# Fitting an antibody to a strand, a tail and an acidic helix

This site posed a mixed chemical problem. Its strands offered hydrophobic side chains to cover and backbone groups to hydrogen-bond, while an acidic helix and several basic residues placed opposite charges nearby. The target was a Bacteroidota protein annotated as a nuclear pore complex subunit, possibly just one domain of it, and the binder was an antibody Fv.

Target sequence: MEGLELNALKISGNSYRPEVDFNPQTGDLIISGRSILENSPKFYDPIMDWFKAYAHRPAEKTRFHIKLDYFNTSSSKSLLNIIEILDEMHQSGKHIEILWYYSDEDMEELGEDYSHMIDIPFSFLKLN

Starting design: VH: QVQLVQSGAEVKKPGSSVKVSCKASGGTFSKYGISWVRQAPGQGLEWMGGIFPLKGSTNYAQKFQGRVTITADESTSTAYMELSSLRSEDTAVYYCARGKPYDGVGVMRVWGKGTTVTVSS VL: QSVLTQPPSVSAAPGQKVTISCSGSSSILELLAASWYQQLPGTAPKLLIYDNNKRPSGIPDRFSGSKSGTSATLGITGLQTGDEADYYCGTVDVSPSLVRVFGGGTKLTVL

Predicted complex (target, then binder):
């Protein structure tokens, strides 16, 4: 019997927390909406645990879609920690890329800051 | 001002390969995504693929997957596009282009002048 | 077709206004911004419009872009004979892979 497959991670979003839709079979991992969380680790730590499990048997191609309209400083640190897990996977030879969606120049600049800090290839996608 | 200087025109036989070069003058090379676009006579623009040297990634249009290889040499600030198993339909002008820094698939802001490749039997 | 659709040609007299349309499927143009390129005869393409409606430095404001739903539009006012060129719209397609796509191009004739 093969080992356990990792379940998809789906979290409903609201006005304070993002929507999460991670498909471990296709490798399309999507986070979207707003992240205005006072206790960002409570929301993001289970997501980081999911990424750590995913890293053992990732999809052939992993595309992390970041479609955040806004996120506060606490969320920024949590997002960086997630991206660092992906960067470790990328440095080990896994196929990882980040799709950074933005509506305004402030969000574009934030994505550029992350791209400067890590080796994962970013692509910047202007939303309508 | 950055310029993209491409290699000269080539005449090739069907079944052979061609390797076109694109050298960036006056700037940091590795932090830019480099795209390759071709244009057959009287036809439109066709994106072939791109490379992001700093990040070590490539993307290819499905039509060219398996025939195109895009590489870069940071020491010479040069990107290369190699197309194999040439056919007469590959006769075209081949352009390189780049966008803004740290963006692997950005809009193409700076273009080379093009390299004419003619495939004749 | 999986690409962007443009009229093959448009024409207008000097001083007039012209628009060039670009339409695609909802999966291509509805989500992501359009760009426009000008190709003068015998030259490499040149970026005219990015992010639907922004002009790079050096592009005069008589060139404009807009986007609605699955359709993008390039507008050119005060037409000059030097505007006679091929015009291409473009965008990014993210599925199944991350690629740039172009429309078929529109030949503008200034009569």
């Amino acid at each position: 019997m093969e080992g356990l497959e990792l379940n998809a991670l789906k979290i409903s979003g609201n006005s304070y927390r993002p929507e999460v839709d991670f498909n471990p079979q296709t490798g399309d991992l999507i986070i979207s909406g707003r992240s205005i969380l006072e206790n960002s680790p409570k929301f993001y730590d289970p997501i980081m645990d999911w990424f750590k499990a995913y890293a053992h048997r990732p999809a052939e191609k992993t595309r992390f879609h970041i479609k955040l309209d806004y996120f506060n400083t606490s969320s920024s640190k949590s997002l960086l920690n997630i991206i660092e897990i992906l960067d470790e996977m990328h440095q080990s030879g896994k196929h990882i890329e980040i799709l950074w969606y933005y509506s305004d120049e402030d969000m574009e600049e934030l994505g550029e800051d992350y791209s400067h800090m890590i080796d994962i290839p970013f692509s910047f996608l202007k939303l309508n | 001002q950055v310029q993209l200087v491409q290699s000269g025109a080539e005449v090739k036989k069907p079944g052979s390969s061609v390797k076109v070069s694109c050298k960036a003058s006056g700037g940091t090379f590795s932090k830019y995504g480099i795209s390759w676009v071709r244009q057959a006579p009287g036809q439109g623009l066709e994106w072939m693929g791109g490379i992001f040297p700093l990040k070590g990634s490539t993307n290819y249009a499905q039509k060219f997957q398996g025939r195109v290889t895009i590489t870069a040499d940071e020491s010479t600030s040069t990107a290369y596009m190699e197309l194999s198993s040439l056919r007469s339909e590959d006769t075209a002008v081949y352009y390189c282009a780049r966008g803004k820094p740290y963006d692997g698939v950005g809009v193409m802001r700076v273009w080379g002048k093009g390299t004419t490749v003619t495939v004749s039997s | 077709q999986s690409v962007l659709t443009q009229p093959p040609s448009v024409s207008a007299a000097p001083g007039q206004k012209v628009t060039i349309s670009c339409s695609g499927s909802s999966s291509i143009l509805e989500l992501l911004a359009a760009s426009w390129y000008q190709q003068l005869p015998g030259t490499a393409p040149k970026l005219l419009i990015y992010d639907n409606n922004k002009r790079p430095s050096g592009i005069p404001d008589r060139f404009s872009g807009s986007k609605s739903g699955t359709s993008a539009t390039l507008g050119i006012t005060g037409l000059q004979t030097g505007d006679e060129a091929d015009y291409y719209c473009g965008t990014v397609d993210v599925s199944p892979s991350l690629v740039r796509v172009f429309g078929g191009g529109t030949k503008l004739t200034v009569l």

Nothing was measured: both the structures and the verdicts on binding came from a predictive model's assessment of the interface. Each mutant was built on, and compared with, the best design so far, called the baseline. Numbering runs sequentially along each chain and follows no antibody scheme.

## The light chain along the strands and tail

The first mutant put glycine in place of light-chain Pro96 and valine in place of light-chain Leu98, both in CDR-L3. The proline had grazed target Arg63, and the leucine had rested against target Leu99. The pair ranked higher and became the baseline. Both contacts persisted, while light-chain Val94 traded a backbone hydrogen bond to target Arg63 for packing against target Leu125. A more flexible, less bulky loop may have settled differently, though neither change was tested alone.

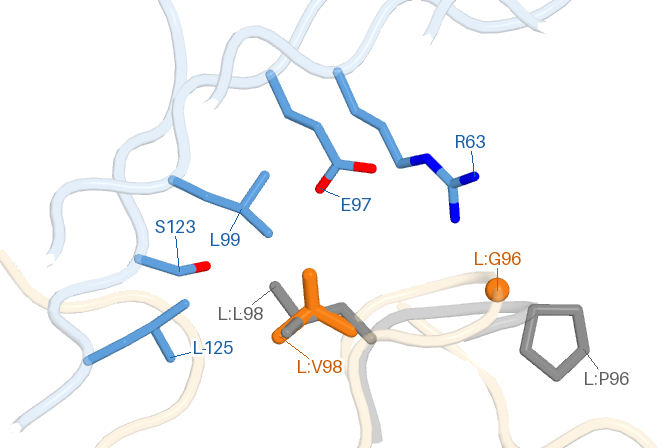
Light-chain Pro96 to glycine and Leu98 to valine near target Arg63 and Leu99, with old side chains gray, new ones orange and target residues blue. Throughout, dashed lines are the polar contacts of just the one model drawn; only those that persist from model to model count as bonds in the text.

The same positions, still beside target Arg63 and Leu99, next received serine in place of light-chain Gly96 and leucine in place of Val98. This mutant was far inferior by the score and was dropped. The model could not place it reliably, so no contacts explained the loss. Because it differed from the starting design only at position 96, the serine was the likelier cause.

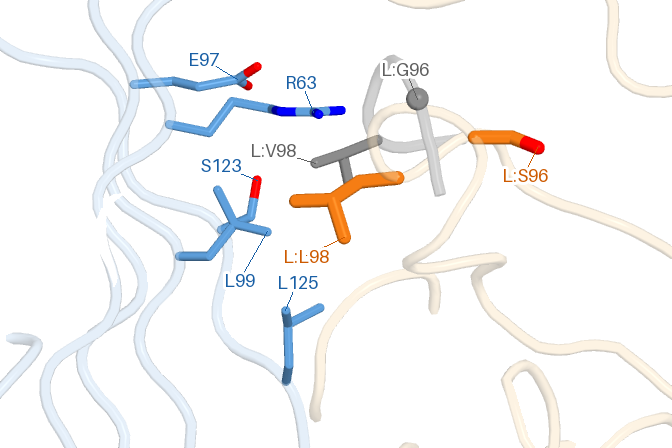
Light-chain Gly96 to serine and Val98 to leucine, overlaid on the earlier pose near target Arg63 and Leu99.

In CDR-L1, aspartate went in place of light-chain Glu30, whose backbone had hydrogen-bonded to Asn128 at the end of the target's tail. The ranking hardly moved, and glutamate stayed. Aspartate made the same bond, as would be expected of a contact that did not use the side chain.

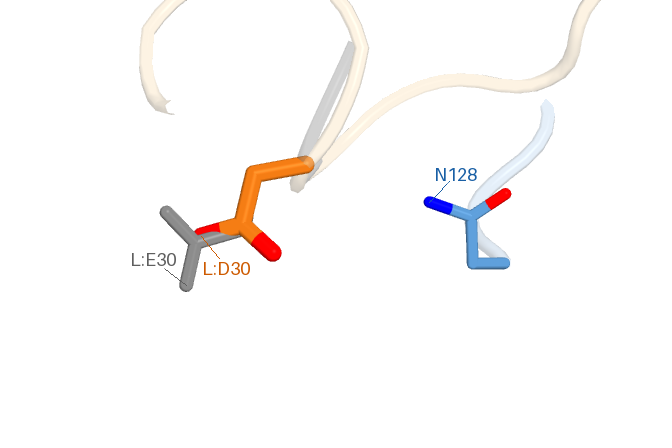
Light-chain Glu30 to aspartate beside target Asn128.

Serine was then tried in place of light-chain Val94, which had lain against target Leu99 and Leu125. The result was expected to be a weaker binder and was set aside. Serine only brushed those leucines and target His65 and Tyr101, and light-chain Leu31 lost a backbone hydrogen bond to target Asn128. A small polar group probably covered this hydrophobic patch poorly.

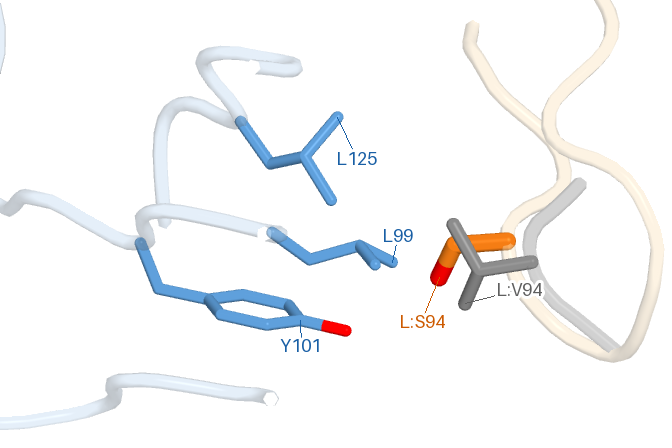
Light-chain Val94 to serine among target Leu99, Tyr101 and Leu125.

## CDR-H3 between helix and strand

Another mutant had serine in place of heavy-chain Tyr102, which had leaned on His116 in the target's helix. It ranked far lower, so tyrosine remained. No dependable pose emerged, but serine plausibly lacked the reach and broad surface that an aromatic ring offered the helix.

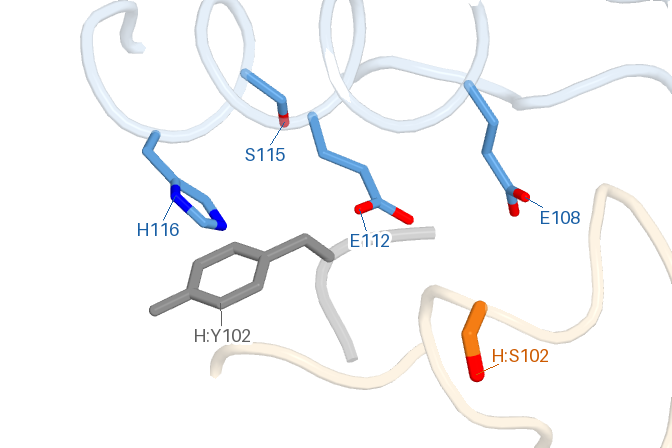
Heavy-chain Tyr102 to serine, overlaid on the earlier pose near target Glu112, Ser115 and His116.

Next came asparagine in place of heavy-chain Asp103, which had packed against target Phe124 and hydrogen-bonded to its backbone. This change was superior by the score and was carried forward. Asparagine kept both contacts, and heavy-chain Val105 gained packing against target Ser123. Some contacts disappeared, including the salt bridge from heavy-chain Lys100 to target Glu112 and the backbone bond between heavy-chain Gly104 and target Phe122. The contacts alone did not explain the gain. Possibly the neutral amide preserved the bond while avoiding the cost of holding a negative charge against an acidic protein.

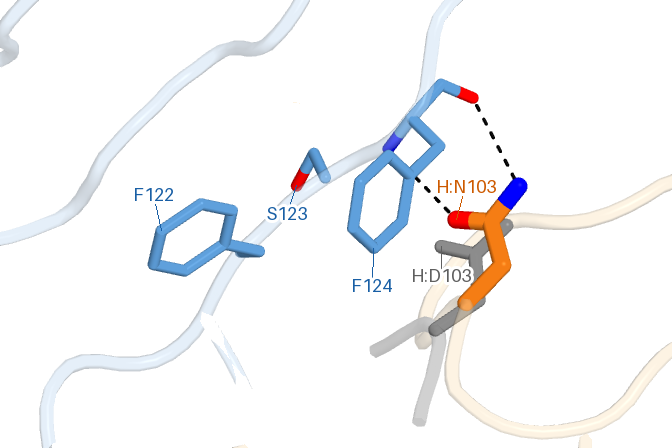
Heavy-chain Asp103 to asparagine alongside target Phe122, Ser123 and Phe124.

## CDR-H2, CDR-L1 and CDR-L2 at the ends of the strand

Aspartate in place of heavy-chain Ser57 was combined with isoleucine in place of light-chain Leu32. The serine had touched target Pro121, and the leucine target Tyr101 and Leu125. The mutant ranked about level with the baseline and was not adopted. Those contacts survived, and Asp57 added a hydrogen bond to target His90, but heavy-chain Lys55 lost its bonds to target Ser115 and Ile118. Gains and losses may have cancelled.

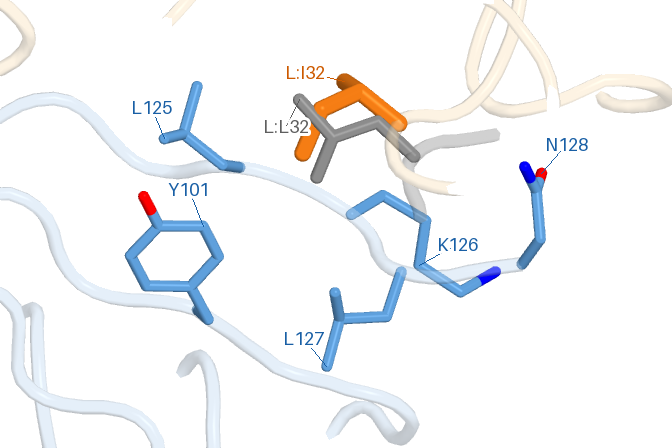
Light-chain Leu32 to isoleucine near target Tyr101, Leu125 and Leu127.

Tyrosine in place of light-chain Leu32 altered the same contact with target Tyr101 and Leu125. Predicted binding was much weaker, and leucine was retained. The model found no convincing arrangement for the complex. Since isoleucine had been tolerated, the larger ring may have crowded a space suited to an aliphatic side chain.

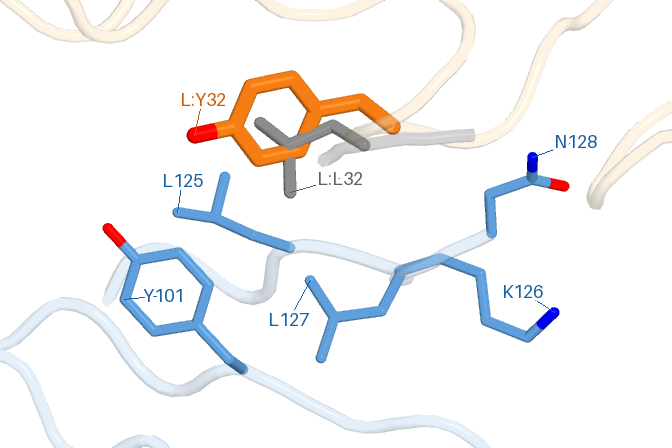
Light-chain Leu32 to tyrosine near target Tyr101, Leu125 and Leu127.

CDR-L2 then took glutamate in place of light-chain Asp51 and tyrosine in place of light-chain Asn52. The aspartate had sat against target Lys126, and the asparagine had hydrogen-bonded to target Asn128. By the score there was little difference, so the baseline stood. Glu51 formed a salt bridge with Lys126 and a hydrogen bond with target Tyr102, but also approached the like-charged target Glu108. Tyr52 lost the bond to Asn128, as did light-chain Glu30. Repulsion and a looser hold on the tail perhaps offset the new attractions.

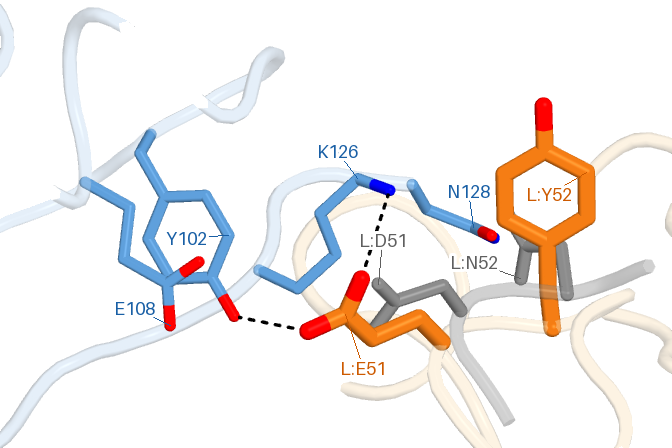
Light-chain Asp51 to glutamate and Asn52 to tyrosine, with target Tyr102, Glu108, Lys126 and Asn128.

Glycine in place of heavy-chain Ser57 came with isoleucine in place of light-chain Asp51, changing the partners of target Pro121 and Lys126 respectively. This combination ranked far lower and was discarded. Without a trustworthy pose, the effect of loosening CDR-H2 could not be separated from that of removing an acid beside a lysine.

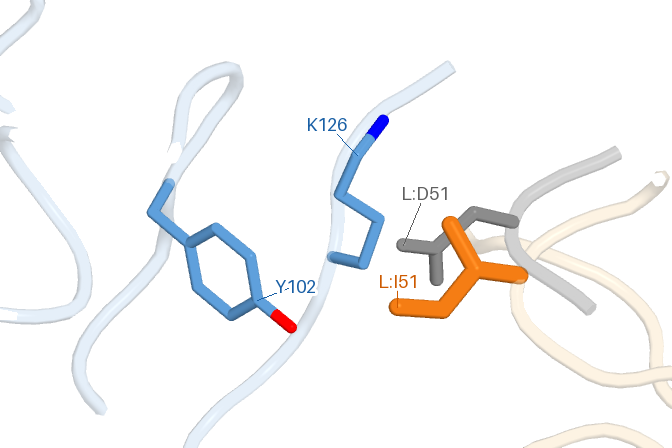
Light-chain Asp51 to isoleucine beside target Tyr102 and Lys126.

## Charged residues around the site

One mutant paired leucine in place of heavy-chain Phe52 with aspartate in place of light-chain Ser97. In the baseline, the phenylalanine had only skimmed target Phe122, and the serine had no consistent partner. The pair was far superior by the score and became the baseline. Asp97 formed a salt bridge with target Lys61, Leu52 made no lasting contact, and heavy-chain Tyr102 gained packing against target Glu112. The new charge pair was a plausible reason, although removing the ring could also have helped.

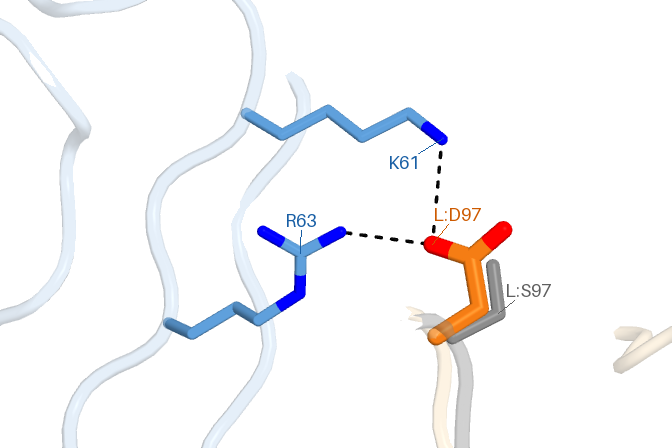
Light-chain Ser97 to aspartate near target Lys61 and Arg63.

Lysine in place of heavy-chain Asn59 was tested with glutamine in place of heavy-chain Tyr102. The asparagine had lacked a regular contact, whereas the tyrosine had covered target Glu112 and His116. Expected to bind more weakly, this mutant was not kept. Lys59 made a salt bridge with target Glu97 and Gln102 hydrogen-bonded to target Ser115, but the ring's packing was gone. Together with the earlier serine result, this suggested that the helix favored an aromatic surface.

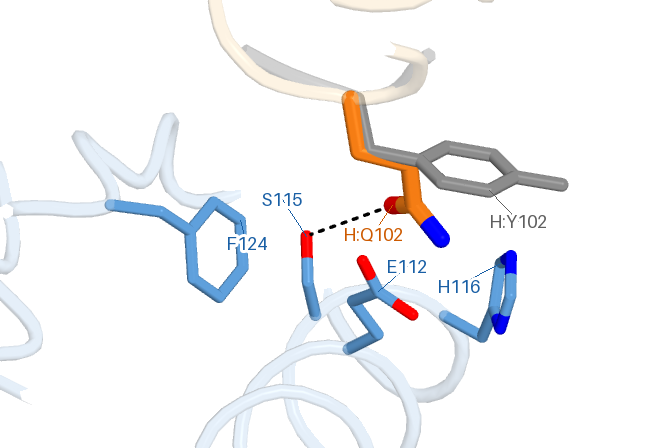
Heavy-chain Tyr102 to glutamine near target Glu112, Ser115 and His116.

Glutamate went in place of heavy-chain Ser57, which had contacted target Pro121, and arginine in place of light-chain Gly96, which had just reached target Arg63. The mutant ranked lower, leaving the baseline unchanged. Glu57 still met Pro121, and the backbones of light-chain Arg96 and Val94 bonded to Arg63. However, heavy-chain Lys55 lost a hydrogen bond to target Ser115 and its packing against target Ile120 and Pro121. Both acids tried at position 57 thus coincided with a disturbed Lys55, though arginine near a basic patch may also have been costly.

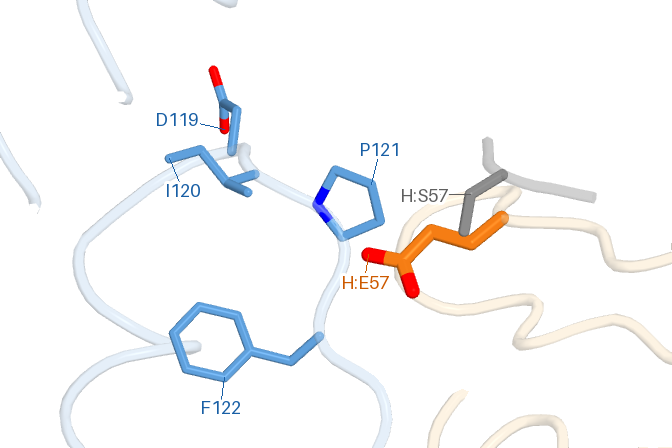
Heavy-chain Ser57 to glutamate beside target Asp119, Ile120 and Pro121.

Tyrosine in place of light-chain Asp51 again changed the residue lying against target Lys126. It was inferior by the score, and aspartate stayed. Tyr51 kept that packing and hydrogen-bonded to target Tyr102, so the contacts offered no clear explanation. Losing the negative charge may have mattered, which would also fit the glutamate and isoleucine mutants.

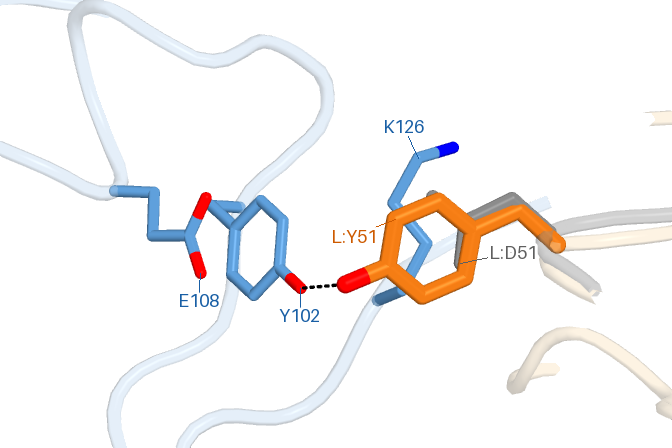
Light-chain Asp51 to tyrosine near target Tyr102, Glu108 and Lys126.

## The whole interface

The best design carried heavy-chain Leu52 and Asn103 with light-chain Gly96, Asp97 and Val98. It ranked far higher than the start, and its interface was predicted with confidence.

Final design: VH: QVQLVQSGAEVKKPGSSVKVSCKASGGTFSKYGISWVRQAPGQGLEWMGGILPLKGSTNYAQKFQGRVTITADESTSTAYMELSSLRSEDTAVYYCARGKPYNGVGVMRVWGKGTTVTVSS VL: QSVLTQPPSVSAAPGQKVTISCSGSSSILELLAASWYQQLPGTAPKLLIYDNNKRPSGIPDRFSGSKSGTSATLGITGLQTGDEADYYCGTVDVSGDVVRVFGGGTKLTVL

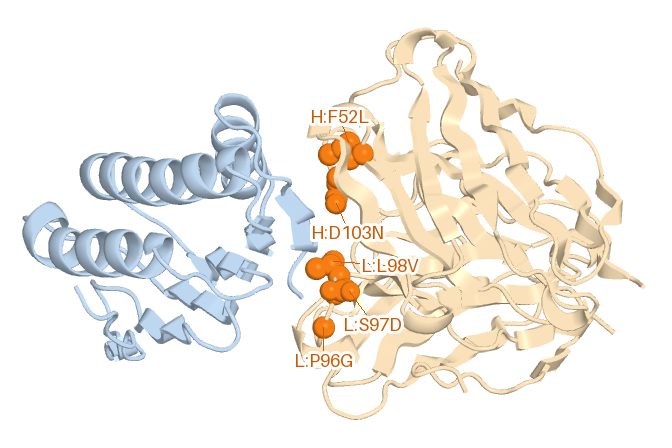
The final complex, with the target pale blue, the binder pale orange and side chains that differ from the start as orange spheres.

The predictions favored compact aliphatic side chains at light-chain positions 32, 94 and 98, covering target Leu99, Tyr101 and Leu125, while the CDR-L1 backbone held target Lys126 and Asn128. On the heavy chain, they favored an aromatic ring at 102 against the helix, a neutral amide at 103 beside target Phe124, and an undisturbed Lys55 bonding to the target's backbone. Acids at light-chain 97 and 51 appeared to suit target Lys61 and Lys126, although Asp97, like Gly96 and Val98, was never introduced alone.

The changes to avoid, by these predictions, were serine at light-chain 94 and probably 96, tyrosine at light-chain 32 or 51, and removal of the ring at heavy-chain 102. An added hydrogen bond or salt bridge was no guarantee of a higher rank, especially when existing packing was lost with it.